# Fitting an antibody to the loops of a Nocardia DUF4280 protein

How does an antibody grip a surface with few large side chains? The site on our target, a DUF4280 domain-containing protein from Nocardia, is made of loops rich in proline and alanine. It offers small nonpolar patches, backbone groups and a scattering of polar and charged side chains.

Target sequence: MAKVLVASARLSCGPVPPHGPITVTATAALTVDGNPVLVVADFARAVLACGVQPPSKPCTKLLPFTAGVSTVLTVGGQPVVLASAVAQTDATAANGGAFTVTAPGQTILDSK

Starting antibody Fv: VH: QVQLVQSGAEVKKPGASVKVSCKGSGYTFTDDFMHWVRQAPGQRLEWIGEIYPKYGDTKYNQKFKGRVTLTVDISASTAYMELSSLRSEDTAVYYCARYPWKGTEDKPKVIWGQGTLVTVSS VL: DVVMTQSPLSLPVTPGEPASISCRSSQSLVDDNGYNWLNWYLQKPGQSPQLLIYGASNRASGVPDRFSGSGSGTDFTLKISRVEAEDVGVYYCMQSDDIPVTFGQGTKVEIK

Predicted structure:
Amino acid sequence: MAKVLVASARLSCGPVPPHGPITVTATAALTVDGNPVLVVADFARAVLACGVQPPSKPCTKLLPFTAGVSTVLTVGGQPVVLASAVAQTDATAANGGAFTVTAPGQTILDSK
Amino acid sequence: QVQLVQSGAEVKKPGASVKVSCKGSGYTFTDDFMHWVRQAPGQRLEWIGEIYPKYGDTKYNQKFKGRVTLTVDISASTAYMELSSLRSEDTAVYYCARYPWKGTEDKPKVIWGQGTLVTVSS
Amino acid sequence: DVVMTQSPLSLPVTPGEPASISCRSSQSLVDDNGYNWLNWYLQKPGQSPQLLIYGASNRASGVPDRFSGSGSGTDFTLKISRVEAEDVGVYYCMQSDDIPVTFGQGTKVEIK
């Protein structure tokens, strides 16, 4: 069981600097306290603001989730994404990017 | 000022291991990536790998698969490169290089160590 | 591995004259944001390499205005508008778009 991610979630391409925030625009109609849930398809257009400096390549995109996508909750045929989600980024830097949830954005709704 | 000071030259036999140290000073050791690069006589620069000292995360050139290990000792502000199963073609000058993740200036400052000659002689 | 090919490999120059070095990569180095993961280094005789240009065209800290970089995708050029005696050494292009990071063969610039 893990918290469902909503549009106000705090997401990052790694747990600490030099990684930076990930911004995702929600498309789902389902909300938790007025915040739309995030579905897998929303992450195809995620915007990454990684702080890694040249000449190393920062995180510029999120690779497909390998875990932490709901097996029971979908919206519009798309699974919702959970605080337990696991994905890598395309970074070439040593502290390779890993999808990191610092806050799910809500405390009410869990899913498996 | 920012400096990287490497350990001295080494002479090794084939099959041995070497561990080169790189001591950083003048900056926050854990904030920046440390790269390792080598240059065989008359050859181009060759990237070995990189480490993020704060967490020990590494990336390696697959060419060195299973033979190279990058580590750090944060308390000593020192990075290490260990290369095992040495061959004659591993004879090179080995460099560490500090790459900033976040600049305090508009432009990056990349600082290299002085280099460590490793000679592998059969 | 991304293959980096420089030309010429040897470049004798007259002081005060311009110099130009070409670098070609075996695959495109431009990312989805238009940034080129191509760098130029100078290794002066008896010294460690120093960064000259990052992102194909941006001068690193302390690098004189006579150095300029251009190009995108697979074809890149380093120019020195007026060569000075302290510019002698071996120039390397380097890509950091893909692991492993790879360098060109080097271009030896020397006074004729």
């Amino acid at each position: 069981m893990a918290k469902v991610l909503v549009a106000s979630a705090r997401l990052s391409c790694g747990p600490v600097p030099p990684h930076g925030p990930i911004t995702v625009t929600a498309t789902a109609a389902l909300t938790v306290d007025g915040n739309p849930v995030l579905v897998v398809a929303d992450f195809a257009r995620a915007v990454l603001a990684c702080g890694v400096q040249p000449p190393s390549k920062p995180c510029t995109k999120l690779l497909p989730f390998t875990a932490g996508v709901s097996t029971v909750l979908t919206v519009g045929g798309q699974p919702v994404v959970l605080a337990s989600a696991v994905a890598q980024t395309d970074a070439t830097a040593a502290n390779g990017g890993a999808f990191t949830v610092t806050a799910p954005g809500q405390t009410i709704l869990d899913s498996k | 000022q920012v400096q990287l000071v490497q350990s001295g030259a080494e002479v090794k036999k084939p099959g041995a291991s070497v561990k080169v140290s790189c001591k950083g000073s003048g900056y926050t050791f854990t904030d920046d990536f440390m790269h390792w690069v080598r240059q065989a006589p008359g050859q181009r620069l060759e990237w070995i790998g990189e480490i993020y000292p704060k967490y020990g995360d590494t990336k390696y050139n697959q060419k060195f698969k299973g033979r190279v290990t990058l580590t750090v000792d944060i308390s000593a502000s020192t990075a290490y490169m260990e290369l095992s199963s040495l061959r004659s073609e591993d004879t090179a000058v080995y460099y560490c290089a500090r790459y900033p993740w976040k600049g305090t200036e508009d432009k990056p400052k990349v600082i290299w160590g002085q280099g460590t000659l490793v000679t592998v002689s059969s | 591995d991304v293959v980096m090919t420089q030309s010429p490999l040897s470049l004798p120059v007259t002081p005060g004259e311009p110099a130009s070095i070409s670098c070609r990569s075996s695959q495109s180095l431009v990312d989805d944001n238009g940034y080129n993961w191509l760098n130029w280094y100078l290794q002066k005789p008896g010294q460690s390499p120093q960064l000259l240009i990052y992102g194909a065209s941006n001068r690193a800290s302390g690098v004189p205005d006579r150095f300029s970089g251009s190009g995108s995708g697979t074809d890149f050029t380093l120019k020195i508008s007026r060569v000075e005696a302290e510019d002698v050494g071996v120039y390397y292009c380097m890509q950091s778009d893909d692991i492993p990071v790879t360098f060109g063969q080097g271009t030896k610039v020397e006074i004729k």

Numbering runs sequentially along each chain, not by an antibody scheme. Each mutant is compared with the template, the best design so far. All structures and binding effects here are computed estimates that experiments would have to confirm.

## 1. Heavy-chain P108L

Heavy-chain Pro108 lies in CDR-H3. The starting design has no reliable bound pose, so its contacts are unknown. Introducing P108L lowers the predicted affinity for the target.

The mutant cannot be placed reliably either. Proline restricts the backbone, so leucine may loosen a useful loop shape. The template stays.

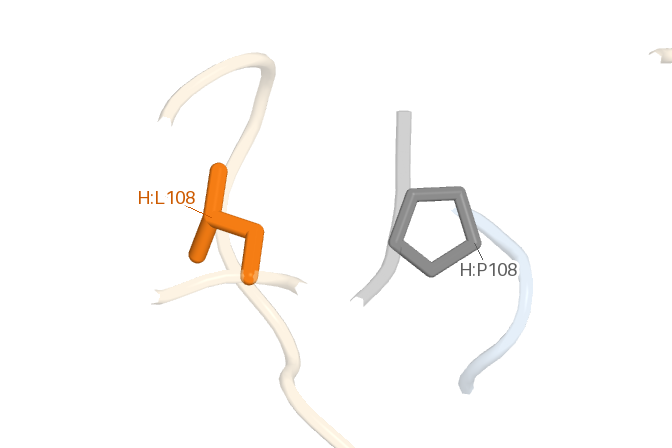
Heavy-chain P108L, with the old side chain gray and the new one orange; target residues, blue in other close-ups, are too distant to draw. In every panel, a dashed line is a polar contact in that particular model; the text counts only contacts that most of the models share.

## 2. Light-chain W37K and S96N

W37K puts a charge in place of an aromatic ring in CDR-L1, and S96N enlarges a CDR-L3 residue. Neither original has known partners. Relative to the template, the pair weakens the modelled association and is dropped.

No dependable pose emerges. Lost aromatic surface or added bulk could be responsible, but we cannot separate them.

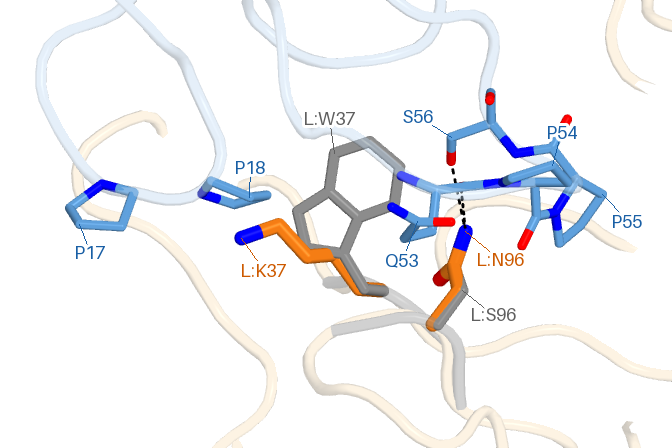
Light-chain W37K and S96N, with the old binder overlaid on the new pose, near target Pro17, Pro18 and Gln53 to Ser56.

## 3. Heavy-chain D57Y and light-chain W37Y

Tyrosine replaces both heavy-chain Asp57 in CDR-H2 and light-chain Trp37, whose contacts are undefined. The prediction flags this mutant as probably looser than the template.

Its placement is uncertain too, so contacts cannot explain the result. Neither swap is kept.

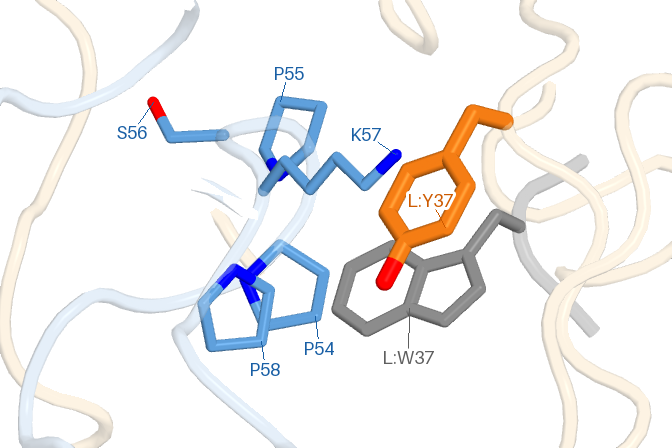
Light-chain W37Y beside target Pro54 to Pro58.

## 4. Heavy-chain F33Y and light-chain D97Y

F33Y adds a hydroxyl in CDR-H1, while D97Y trades a carboxylate for a ring in CDR-L3. Again, the old partners are unknown. Together, these swaps weaken predicted binding, and the template stands.

The pose remains unresolved. Burying a hydroxyl or removing a useful charge might each carry a cost.

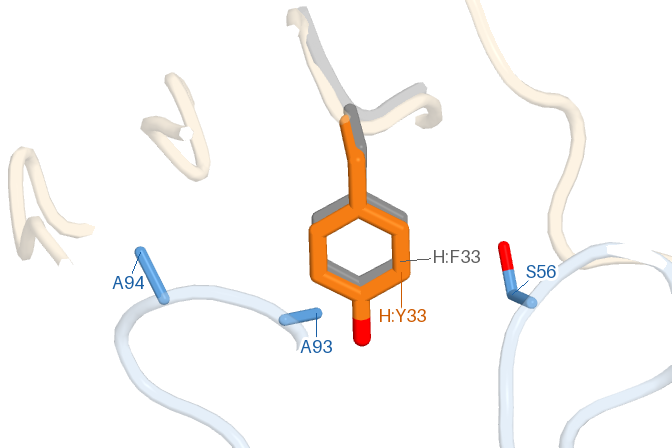
Heavy-chain F33Y, with the old binder overlaid on the new pose, near target Ser56, Ala93 and Ala94.

## 5. Heavy-chain D57W and P108D

D57W puts a large ring in CDR-H2, and P108D puts a charge in CDR-H3, both at positions without assigned contacts. Relative to the template, they make the antibody a poorer predicted binder and are set aside.

There is no trustworthy pose to inspect. The result echoes P108L, although either swap could be at fault here.

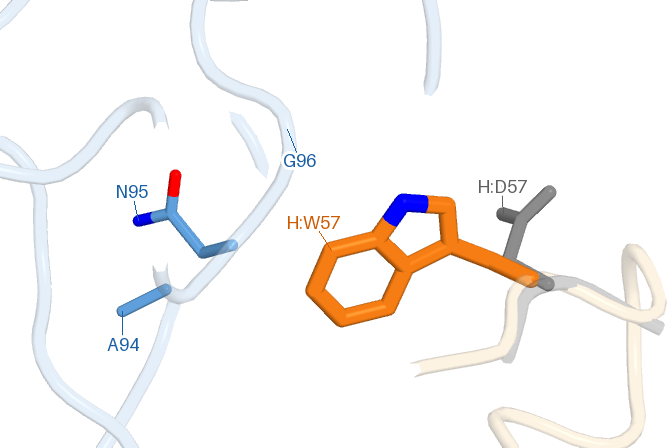
Heavy-chain D57W, with the old binder overlaid on the new pose, near target Ala94, Asn95 and Gly96.

## 6. Heavy-chain K59V

Heavy-chain Lys59 is a long, positively charged CDR-H2 residue with no established partner in the template. Introducing K59V lowers the computed affinity, so lysine stays.

The bound geometry is still unclear. Short, branched valine may lack the reach or charge this position needs.

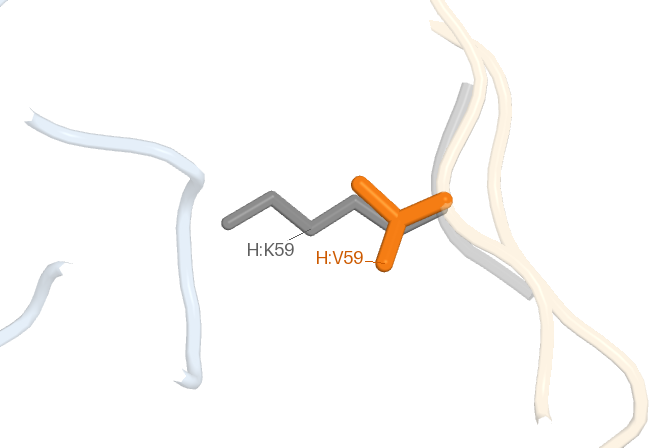
Heavy-chain K59V, with the old binder overlaid on the new pose and no target residue near enough to draw.

## 7. Heavy-chain K59A

K59A cuts the same lysine back to a methyl group. Relative to the template, it weakens the predicted association and is not kept.

This mutant also lacks a reliable pose. Since unbranched alanine loses ground as valine does, the missing lysine is a likelier cause than crowding.

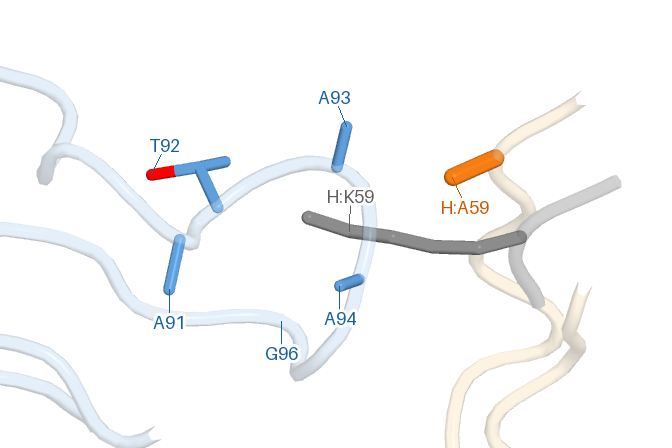
Heavy-chain K59A beside target Ala91 to Ala94 and Gly96.

## 8. Heavy-chain E50K

E50K reverses the charge of heavy-chain Glu50 in CDR-H2, whose partners are undetermined. The mutant is predicted to be probably looser than the template, so glutamate remains.

No contacts can be assigned with confidence. The reversal might disturb local hydrogen bonding or charge balance.

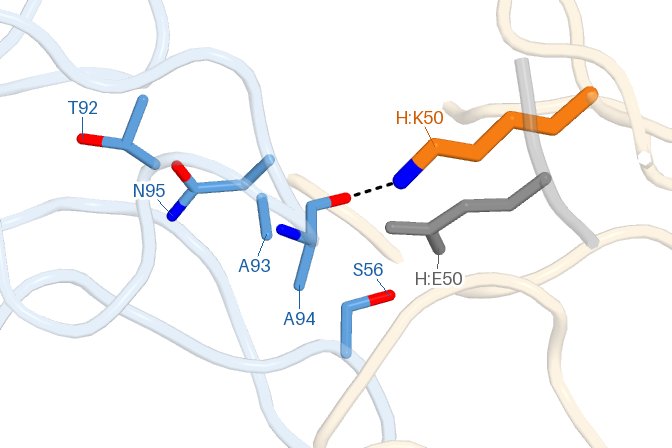
Heavy-chain E50K beside target Ser56 and Thr92 to Asn95.

## 9. Heavy-chain G103Y

Heavy-chain Gly103 in CDR-H3 has no side chain and no known contact. An aromatic swap here, G103Y, strengthens predicted binding, and this mutant becomes the template.

The complex now has a credible pose, with heavy-chain Tyr103 resting against target Gln53. The ring probably supplies packing surface, and replacing glycine may also steady the loop.

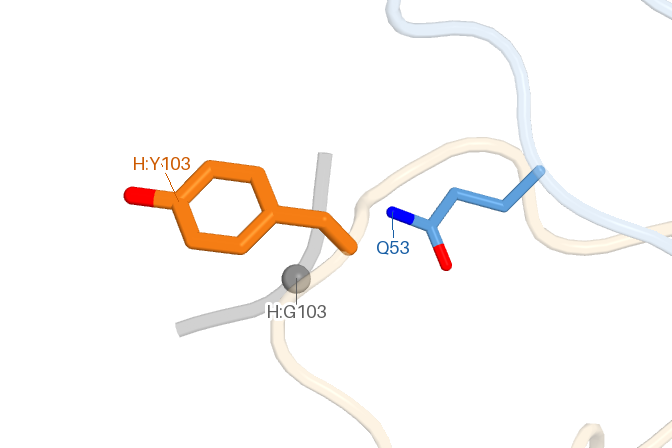
Heavy-chain G103Y beside target Gln53.

## 10. Heavy-chain I51Q

Heavy-chain Ile51 in CDR-H2 only grazes target Ala94. Relative to the template, I51Q makes an about equivalent predicted binder and is not carried forward.

Glutamine also just brushes Ala94, while heavy-chain Phe33 loses its packing on that target residue. Position 51 seems too marginal to the interface for this change in polarity to matter much.

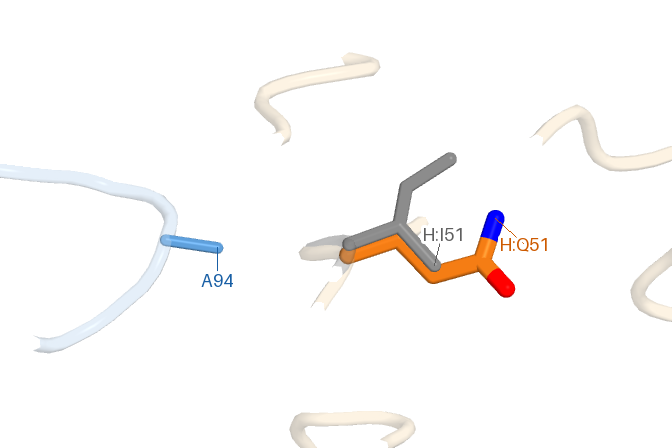
Heavy-chain I51Q beside target Ala94.

## 11. Light-chain S96F

Light-chain Ser96 in CDR-L3 hydrogen-bonds through its backbone to target Thr92. Introducing S96F sharply lowers the predicted affinity, so serine stays.

The antibody no longer has a well-defined pose. Phenylalanine has the same backbone groups, so its bulk probably displaces the loop or the target. The earlier mutant containing S96N fits this reading, though it carries a second swap.

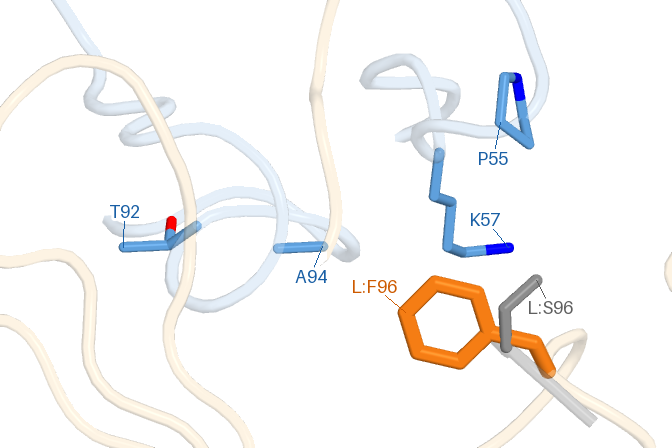
Light-chain S96F with target Pro55, Lys57, Thr92 and Ala94.

## 12. Light-chain I99L

Light-chain Ile99, also in CDR-L3, lies against target Thr92. Relative to the template, I99L strengthens the modelled association and is carried forward.

Leucine still touches target Thr92. Meanwhile, heavy-chain Lys59 loses its packing against target Thr92 and Ala93 and its hydrogen bond to the Ala93 backbone. These changes do not explain the gain, though leucine's different branching may fit more comfortably.

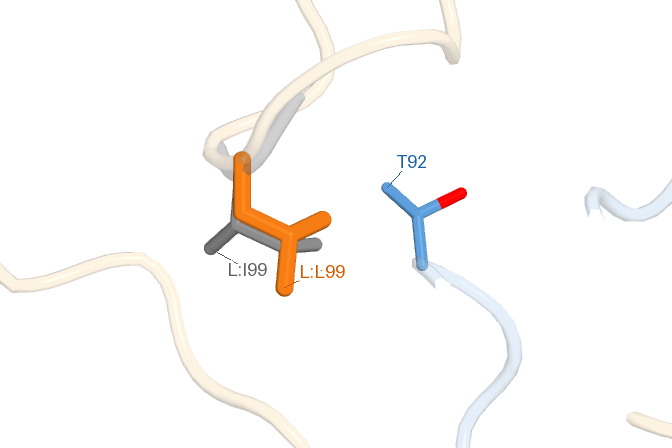
Light-chain I99L beside target Thr92.

## 13. Heavy-chain D57I and W101A

Heavy-chain Asp57 touches target Asn95. Heavy-chain Trp101, in CDR-H3, meets target Pro18 and shares a backbone-to-backbone hydrogen bond with target Gln53. The prediction flags D57I with W101A as probably tighter, and both enter the template.

Ile57 now contacts target Val16, while Ala101 keeps both of tryptophan's interactions. Heavy-chain Tyr52 shifts from target Pro18 to Pro17 and hydrogen-bonds to its backbone, and heavy-chain Tyr55 also gains contact with Pro17. Isoleucine plausibly suits the nonpolar valine, and alanine may let the loops settle together, but neither swap is tested alone.

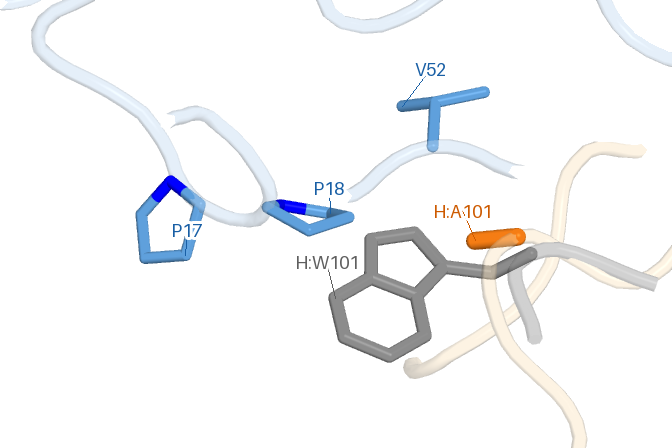
Heavy-chain W101A with target Pro17, Pro18 and Val52.

## 14. Heavy-chain Y52I and Y99A

Heavy-chain Tyr52 in CDR-H2 contacts target Val16, Pro17, Ala94 and Asn95, and hydrogen-bonds to the Pro17 backbone. Heavy-chain Tyr99 in CDR-H3 leans on target Pro55. Removing both rings, through Y52I and Y99A, greatly weakens predicted binding, and the template stands.

The pose becomes unreliable. Aromatic rings pack well against proline, so losing these pairings is a likely cause, although each swap's share is unknown.

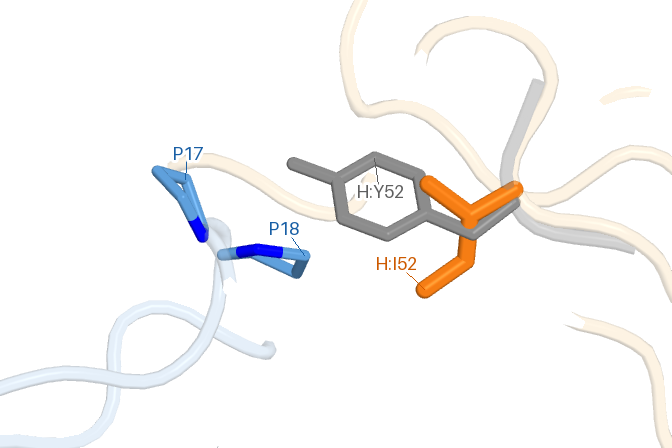
Heavy-chain Y52I, with the old binder overlaid on the new pose, near target Pro17 and Pro18.

## What this target wants from a binder

The best design carries heavy-chain D57I, W101A and G103Y with light-chain I99L. It ranks far above the start in predicted binding, and its interface is modelled with confidence.

Final sequence: VH: QVQLVQSGAEVKKPGASVKVSCKGSGYTFTDDFMHWVRQAPGQRLEWIGEIYPKYGITKYNQKFKGRVTLTVDISASTAYMELSSLRSEDTAVYYCARYPAKYTEDKPKVIWGQGTLVTVSS VL: DVVMTQSPLSLPVTPGEPASISCRSSQSLVDDNGYNWLNWYLQKPGQSPQLLIYGASNRASGVPDRFSGSGSGTDFTLKISRVEAEDVGVYYCMQSDDLPVTFGQGTKVEIK

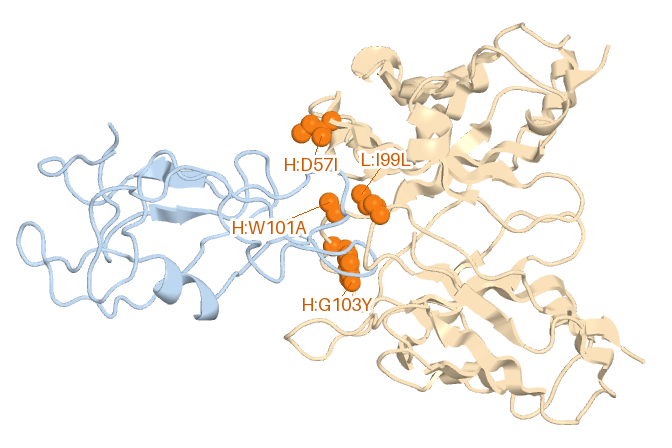
The whole final complex, with the target pale blue, the binder pale orange and side chains that differ from the start as orange spheres.

The predictions favor aromatic rings against the target's loops. Heavy-chain Tyr52 and Tyr55 cover target Val16 and Pro17, and heavy-chain Phe33 spans target Val52, Ser56 and Ala93 to Asn95. Heavy-chain Tyr99 and Tyr103 join light-chain Trp37 along target Gln53 to Pro58. Aliphatic residues fill in, with heavy-chain Ile57 on target Val16, heavy-chain Pro108 on target Pro55 and light-chain Leu99 on target Thr92.

The favored polar contacts mostly involve backbone. In the final model, heavy-chain Glu50 bonds to the target backbone at Ala94, and heavy-chain Lys59 does so at Ala91 and Ala93. Heavy-chain position 101 holds target Gln53 through its own backbone, and alanine suffices there alongside D57I. Light-chain Asp97 adds a salt bridge to target Lys57.

The predictions argue against bulk at light-chain position 96, shortening heavy-chain Lys59, reversing the charge of heavy-chain Glu50, replacing heavy-chain Pro108, and stripping the rings from heavy-chain positions 52 and 99 together.